User: The target is 50S ribosomal protein L30e from the DPANN group: MAKKVEIGKEVTEIKKAIEVGKIVIGTQRTLKSLKLGRLKKIFLANNCPQRTKDDIEYYSKIANVEVVNLEEPNEELGTICKKQFSISVLSIPKEE

The starting antibody Fv, numbered sequentially along its heavy (HC) and light (LC) chains, is: VH: QVQLQESGPGLVKPSQTLSLTCSFSGFPLPASDLSFGWIRQPSGKGLEWLAYIRRDEKKFYNPSLKSRLTISKDTSKNQVSLKITSVTAADTAVYFCARRQFRAFAYWGQGTLVTVSS VL: DIQMTQSTSSLSASVGDRVTITCRASQRINEKLAWYQQKPGKAVKLLIYYALMLQSGVPSRFSGSGSGTDYTLTISSLQQEDFATYFCQQGYTGSITFGQGTKLEIK

Folding the sequences together gives this model.
Amino acid sequence: MAKKVEIGKEVTEIKKAIEVGKIVIGTQRTLKSLKLGRLKKIFLANNCPQRTKDDIEYYSKIANVEVVNLEEPNEELGTICKKQFSISVLSIPKEE
Amino acid sequence: QVQLQESGPGLVKPSQTLSLTCSFSGFPLPASDLSFGWIRQPSGKGLEWLAYIRRDEKKFYNPSLKSRLTISKDTSKNQVSLKITSVTAADTAVYFCARRQFRAFAYWGQGTLVTVSS
Amino acid sequence: DIQMTQSTSSLSASVGDRVTITCRASQRINEKLAWYQQKPGKAVKLLIYYALMLQSGVPSRFSGSGSGTDYTLTISSLQQEDFATYFCQQGYTGSITFGQGTKLEIK
Repeated sequence: MAKKVEIGKEVTEIKKAIEVGKIVIGTQRTLKSLKLGRLKKIFLANNCPQRTKDDIEYYSKIANVEVVNLEEPNEELGTICKKQFSISVLSIPKEE
Repeated sequence: QVQLQESGPGLVKPSQTLSLTCSFSGFPLPASDLSFGWIRQPSGKGLEWLAYIRRDEKKFYNPSLKSRLTISKDTSKNQVSLKITSVTAADTAVYFCARRQFRAFAYWGQGTLVTVSS
Repeated sequence: DIQMTQSTSSLSASVGDRVTITCRASQRINEKLAWYQQKPGKAVKLLIYYALMLQSGVPSRFSGSGSGTDYTLTISSLQQEDFATYFCQQGYTGSITFGQGTKLEIK
């Protein structure tokens, strides 16, 4: 399953998270929630700054949180999330 | 206001090189951040993708035509170009340029007809 | 290459009808599917991207659905301006392919 990328549903997953109000948008909010152990999954735009990517990968390994590197750039991710700004990092919190 | 305008020769003789230019404007991003592609449509037929160029300038071509196609982007002129070598009557079509976004083509020009004839 | 098949080439309907147009991929494409509208004398218009996302400026009566290999464009209440040809397109690979088109005609 996991290595069969043909069945990945990252945009559907993101849209569902937005609809239920369970999405964390932005680098600083994602890093904060990641350090507090509150995240299930993180998505990175393909043009996410390398420093940001390095920070996310470091803390996500510690917290055992999946990081998905999207093929979409941050401008497209902003549009998918219906925002007027570009989004380099977004994440889904753990279920309660 | 987003605009895309194709410009081409109208008529080209067989075996020659077809050169197309697309002038673009009105996008809320710098030209260096934009991805574009070319699509053609023979009269009464479906759409055929030819090429696209990513924002990082990586280029992708239709495999059946790859040896004949060259796509380029000139950010200083806000232009995307396509060349097709060794044309035949099968290359007669309306040629569209389009902004590539979302793994799709979000904005299209009106198209320009190119006829390959003796 | 991934083949995209629109099994219906032409479809007749009346204003107000609910219309569905289908598209099948020769392999799974992970919802990397777009729908387009083409009218004579007008620019081709993107309607749906990623199988289900509505493009900015497209009326809400248009919707997309599907997964795996089978995808659908739905027009919930057909309007006079919706008579056009509709194409699907996969963007899963770097080798983009279109369906053959479905012409929606007035009944």

All structures and binding effects here are computed predictions, not laboratory measurements.

What happens with arginine in place of LC Tyr49 and asparagine in place of LC Tyr92?

Reply: This candidate is predicted to be very harmful. Framework Tyr49 grazes target Thr79, while Tyr92 in CDR-L3 rests against target Glu6. With both rings gone, the antibody has no reliable placement, and neither mutation can be blamed alone.

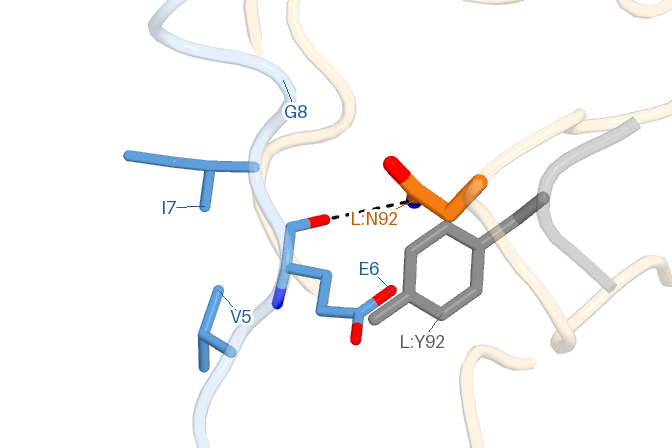
Asparagine (new, orange) replaces LC Tyr92 (old, gray) near target Val5, Glu6, Ile7 and Gly8 (blue). Here and below, any dashes link polar atoms that lie close in one sampled model; the text counts only contacts that most of the models share.

User: And valine in place of HC Phe102, leucine in place of LC Ile29 and tyrosine in place of LC Leu52?

Reply: By the score, this is far inferior to the start. Phe102 in CDR-H3 lies against target Glu76 and Thr79, Leu52 in CDR-L2 meets target Lys15, and Ile29 has no consistent partner. Losing the phenyl ring may matter, but the new pose is too uncertain to tell.

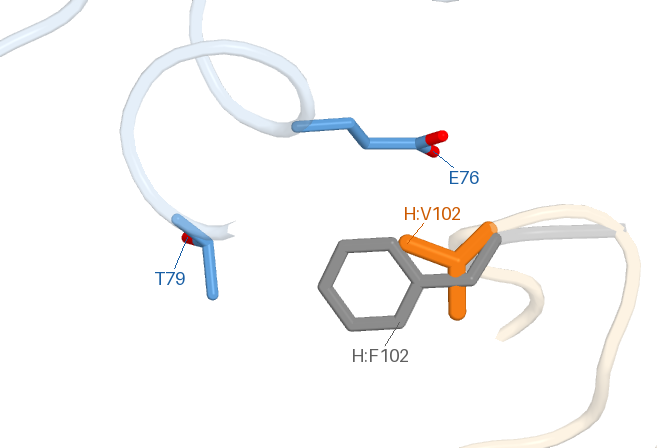
Valine replaces HC Phe102, overlaid on the earlier pose beside target Glu76 and Thr79.

User: What about LC aspartate in place of Glu31, alanine in place of Tyr49 and glycine in place of Tyr50?

Reply: The combination is predicted to be strongly deleterious, with no dependable pose. Glu31 and Tyr49 make little contact, but Tyr50 in CDR-L2 touches target Val11 and hydrogen-bonds to target Glu72. Glycine has no side chain to do either, a plausible contributor.

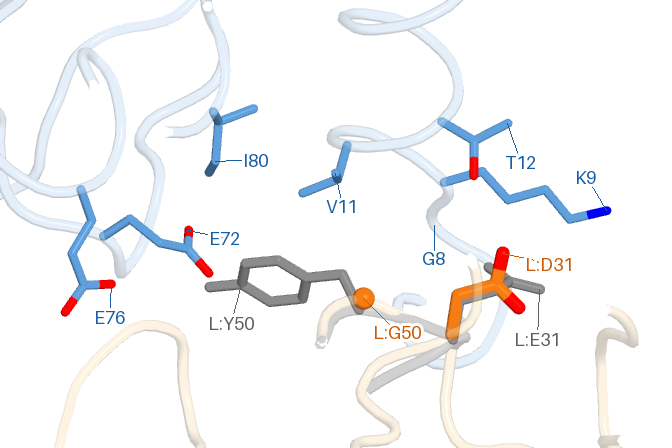
Glycine and aspartate replace LC Tyr50 and Glu31, overlaid on the earlier pose near target Val11, Thr12 and Glu72.

User: Arginine in place of LC Asn30, with histidine in place of LC Tyr92?

Reply: This is inferior by the score. Asn30 in CDR-L1 hydrogen-bonds to the backbone of target Ile7, next to Tyr92's partner Glu6. Long arginine may suit that loop less well, though the new contacts are unresolved.

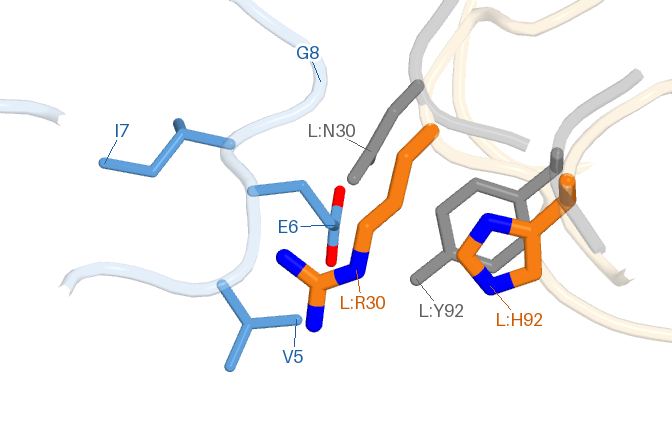
Arginine and histidine replace LC Asn30 and Tyr92 beside target Val5 through Gly8.

User: How about leucine in place of HC Gln101, glutamate in place of LC Arg28 and phenylalanine in place of LC Tyr50?

Reply: Together they are predicted to be very harmful. They remove the groups through which Gln101 and Tyr50 hydrogen-bond to target Glu75 and Glu72, and reverse a charge that skims target Glu6. Any of these could hurt, and no trustworthy pose distinguishes them.

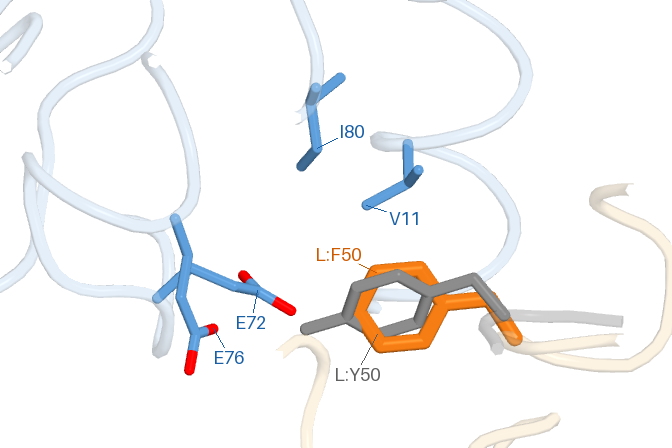
Phenylalanine replaces LC Tyr50 among target Val11, Glu72, Glu76 and Ile80.

User: What does tyrosine in place of HC Arg103 do?

Reply: It is predicted to be strongly deleterious. This CDR-H3 arginine forms salt bridges with Glu71 and Glu72 in a target loop. With uncharged tyrosine the placement becomes uncertain, suggesting that positive charge matters here.

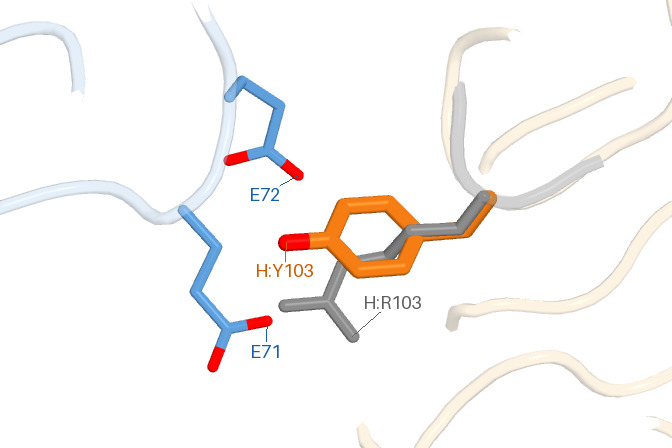
Tyrosine replaces HC Arg103, overlaid on the earlier pose beside target Glu71 and Glu72.

User: And tyrosine in place of HC Arg99?

Reply: It is far inferior by the score, so the start remains the best design so far. Arg99, also in CDR-H3, pairs with Glu75 on a target helix. Tyrosine cannot form that salt bridge, which may explain why no convincing pose emerges.

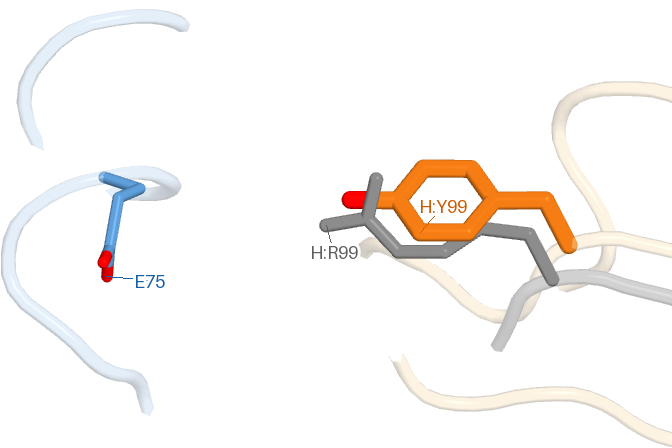
Tyrosine replaces HC Arg99 near target Glu75.

User: Phenylalanine in place of LC Leu52?

Reply: This is predicted to be highly beneficial and becomes the best design so far. Leucine touches only target Lys15, whereas phenylalanine also reaches Thr12, a helical turn away. The broader side chain probably covers more of the helix. LC Asn30 also gains contact with target Lys9.

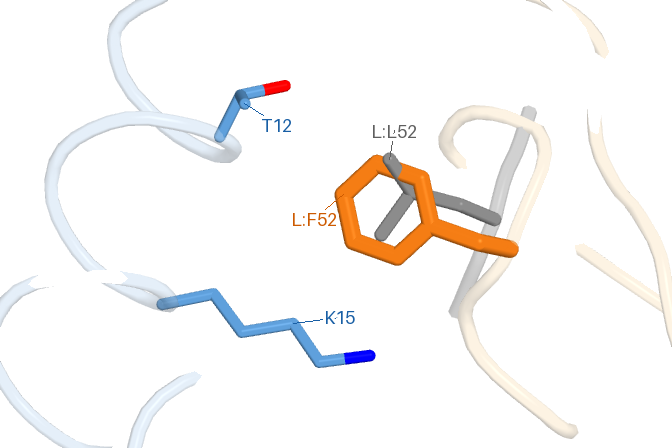
Phenylalanine replaces LC Leu52 beside target Thr12 and Lys15.

User: What about glutamate in place of HC Asp33, tyrosine in place of LC Lys32 and aspartate in place of LC Phe52?

Reply: This candidate is superior by the score, and all three mutations carry forward. In CDR-H1, Asp33 has no steady partner, while the longer glutamate hydrogen-bonds to target Asn47. LC position 32 trades bonds to target Glu10 and the Gly8 backbone for packing against Val11 and a hydrogen bond to its backbone. Asp52 exchanges the ring's packing for a salt bridge with target Lys15.

LC Glu31 and the LC Tyr50 backbone now bond to Lys15 too, while LC Asn30 shifts its hydrogen bond from target Ile7 to Gly8. The credit cannot be divided among the mutations.

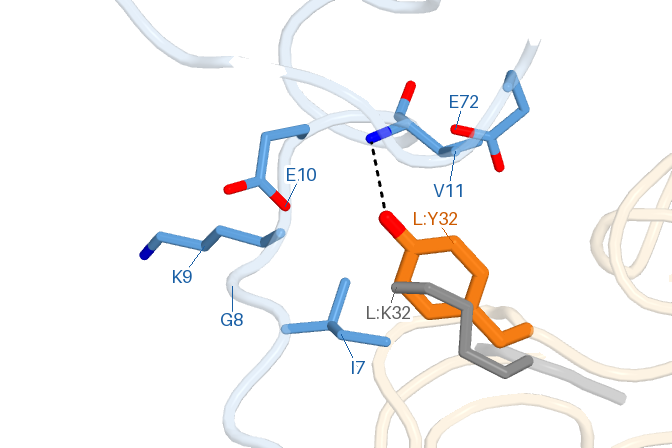
Tyrosine replaces LC Lys32 near target Gly8, Glu10 and Val11.

User: And asparagine in place of HC Gln101, valine in place of LC Tyr49 and phenylalanine in place of LC Tyr92?

Reply: These are predicted to be harmful. The shorter Asn101 loses the hydrogen bond to target Glu75, and Val49 loses a faint touch on target Thr79. Tyr92 by now hydrogen-bonds to the target's Ile7 backbone, whereas phenylalanine simply rests against Gly8. LC Glu31 also loses its bonds to target Thr12 and Lys15, so several polar losses may add up.

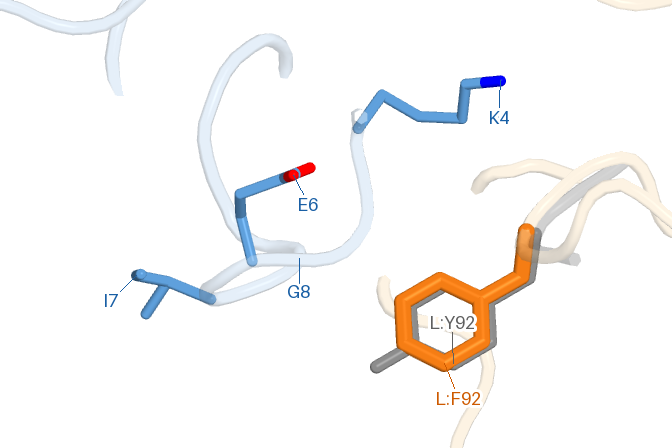
Phenylalanine replaces LC Tyr92 near target Ile7 and Gly8.

User: Lysine in place of HC Arg99?

Reply: By the score, it is inferior to the best design so far. Lysine keeps the charge but loses the salt bridge to target Glu75. Arginine's longer reach and forked tip seem to matter as well.

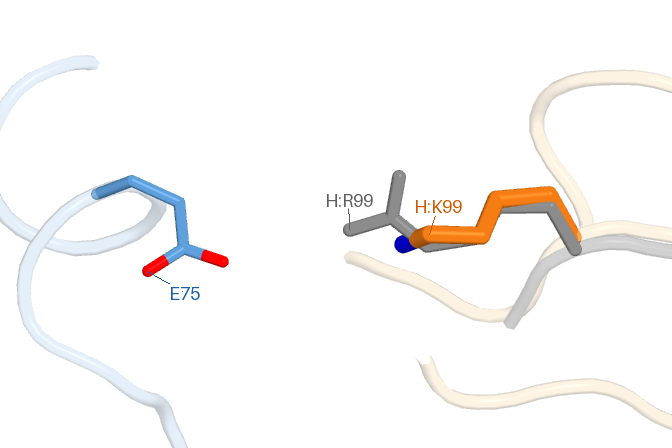
Lysine replaces HC Arg99 near target Glu75.

User: What if lysine in place of HC Arg99 comes with serine in place of HC Arg100?

Reply: The pair is predicted to be strongly deleterious, leaving the pose uncertain. These arginines pair with target Glu75 and Glu71, respectively. Since lysine alone costs less, Arg100's salt bridge probably contributes too.

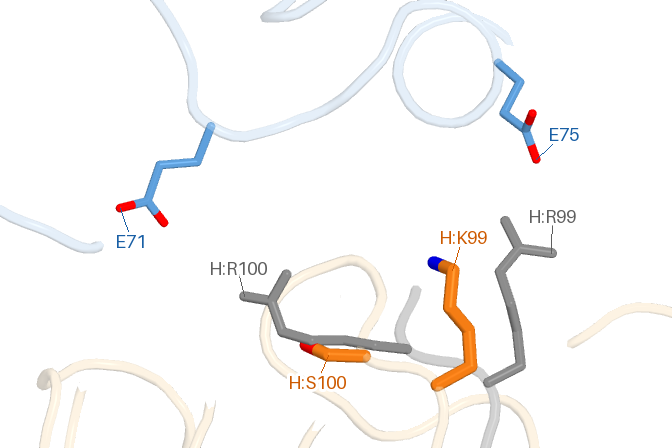
Lysine and serine replace HC Arg99 and Arg100 near target Glu71 and Glu75.

User: Lysine in place of HC Arg54, with asparagine in place of LC Gly94?

Reply: This is predicted to be neutral and is not kept. Either residue at CDR-H2 position 54 only skims the target, and Asn94 brushes target Val5 and Glu6, where glycine has no stable contact. Both sites look peripheral, although LC Asn30 loses its bond to target Gly8.

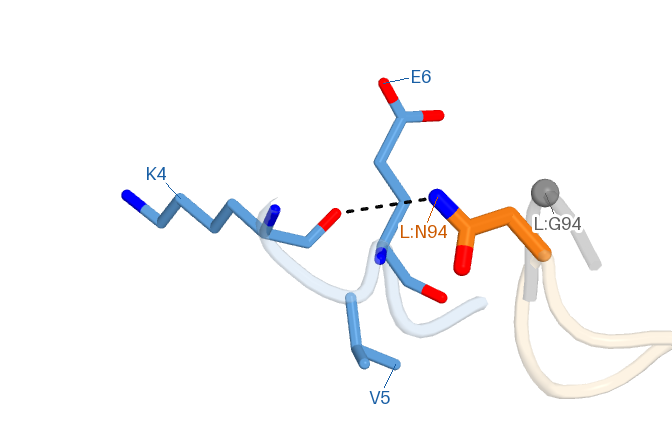
Asparagine replaces LC Gly94 near target Lys4, Val5 and Glu6.

User: How does proline in place of HC Arg55 fare?

Reply: It is predicted to be harmful. Arg55 in CDR-H2 hydrogen-bonds to target Asn46 and leans on Asn47, while proline, which cannot donate a hydrogen bond, hardly reaches Asn46. HC Arg103 also loses its bridge to target Glu71, and new bonds to Glu71 from HC Tyr52 and Arg54 apparently do not compensate.

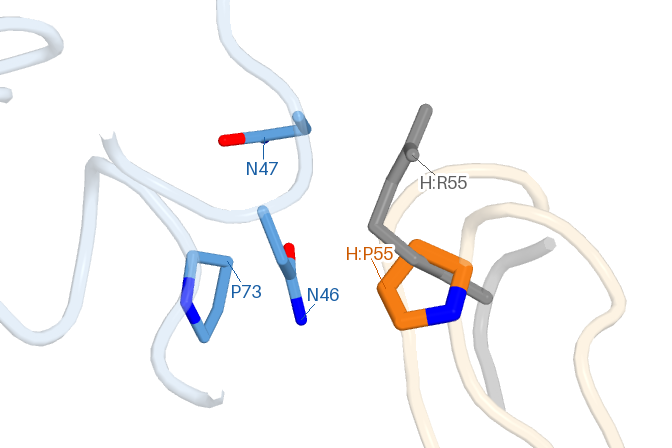
Proline replaces HC Arg55 near target Asn46, Asn47 and Pro73.

User: And arginine in place of HC Gln101, with alanine in place of LC Tyr92?

Reply: This is predicted to be helpful, and both mutations are kept. Glutamine hydrogen-bonds to target Glu75 and touches Glu76; arginine forms a salt bridge with Glu75 and a hydrogen bond to Thr79, plausibly suiting this acidic helix. Ala92 still touches target Ile7 but loses the bond to its backbone, which LC Asn30 picks up. LC Gln27 also bonds to the target's Val5 backbone. Neither mutation is assessed alone.

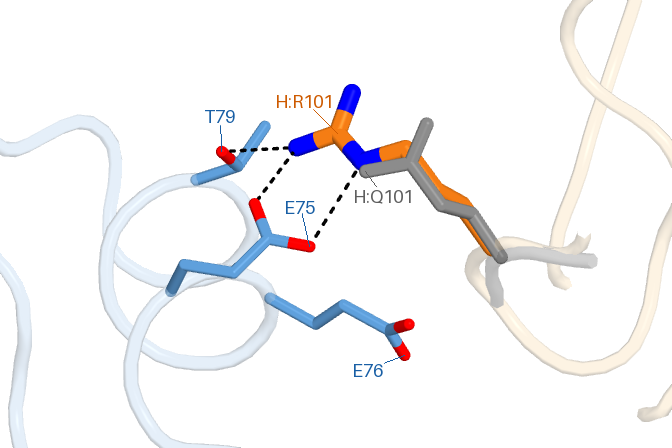
Arginine replaces HC Gln101 beside target Glu75, Glu76 and Thr79.

User: Which design is best overall?

Reply: That last candidate, far superior to the start by the score, carries HC Glu33 and Arg101 with LC Tyr32, Asp52 and Ala92: VH: QVQLQESGPGLVKPSQTLSLTCSFSGFPLPASELSFGWIRQPSGKGLEWLAYIRRDEKKFYNPSLKSRLTISKDTSKNQVSLKITSVTAADTAVYFCARRRFRAFAYWGQGTLVTVSS VL: DIQMTQSTSSLSASVGDRVTITCRASQRINEYLAWYQQKPGKAVKLLIYYADMLQSGVPSRFSGSGSGTDYTLTISSLQQEDFATYFCQQGATGSITFGQGTKLEIK

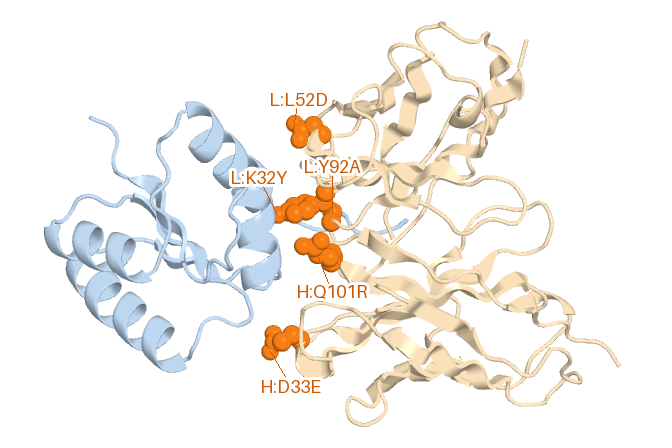
The final complex shows the target in pale blue, the binder in pale orange and the changed side chains as orange spheres.

User: What does this target want from a binder?

Reply: The predictions favor arginines at HC 99, 100, 101 and 103 facing target Glu71, Glu72 and Glu75, with HC Phe102 against the adjoining helix. HC Glu33 and Arg55 supply hydrogen bonds to target Asn47 and Asn46.

On the LC, they favor tyrosines at 32 and 50 around target Val11, Asn30 against the target's loop backbone, and acidic residues at 31 and 52 beside target Lys15. Phenylalanine also serves at 52, and 92 can be small, at least alongside HC Arg101.

They disfavor replacing HC Arg55, Arg99 or Arg103, even with lysine at 99. Judging only from combined mutations, shrinking HC Arg100 or Phe102 and stripping LC Tyr50 of its ring or hydroxyl are also best avoided.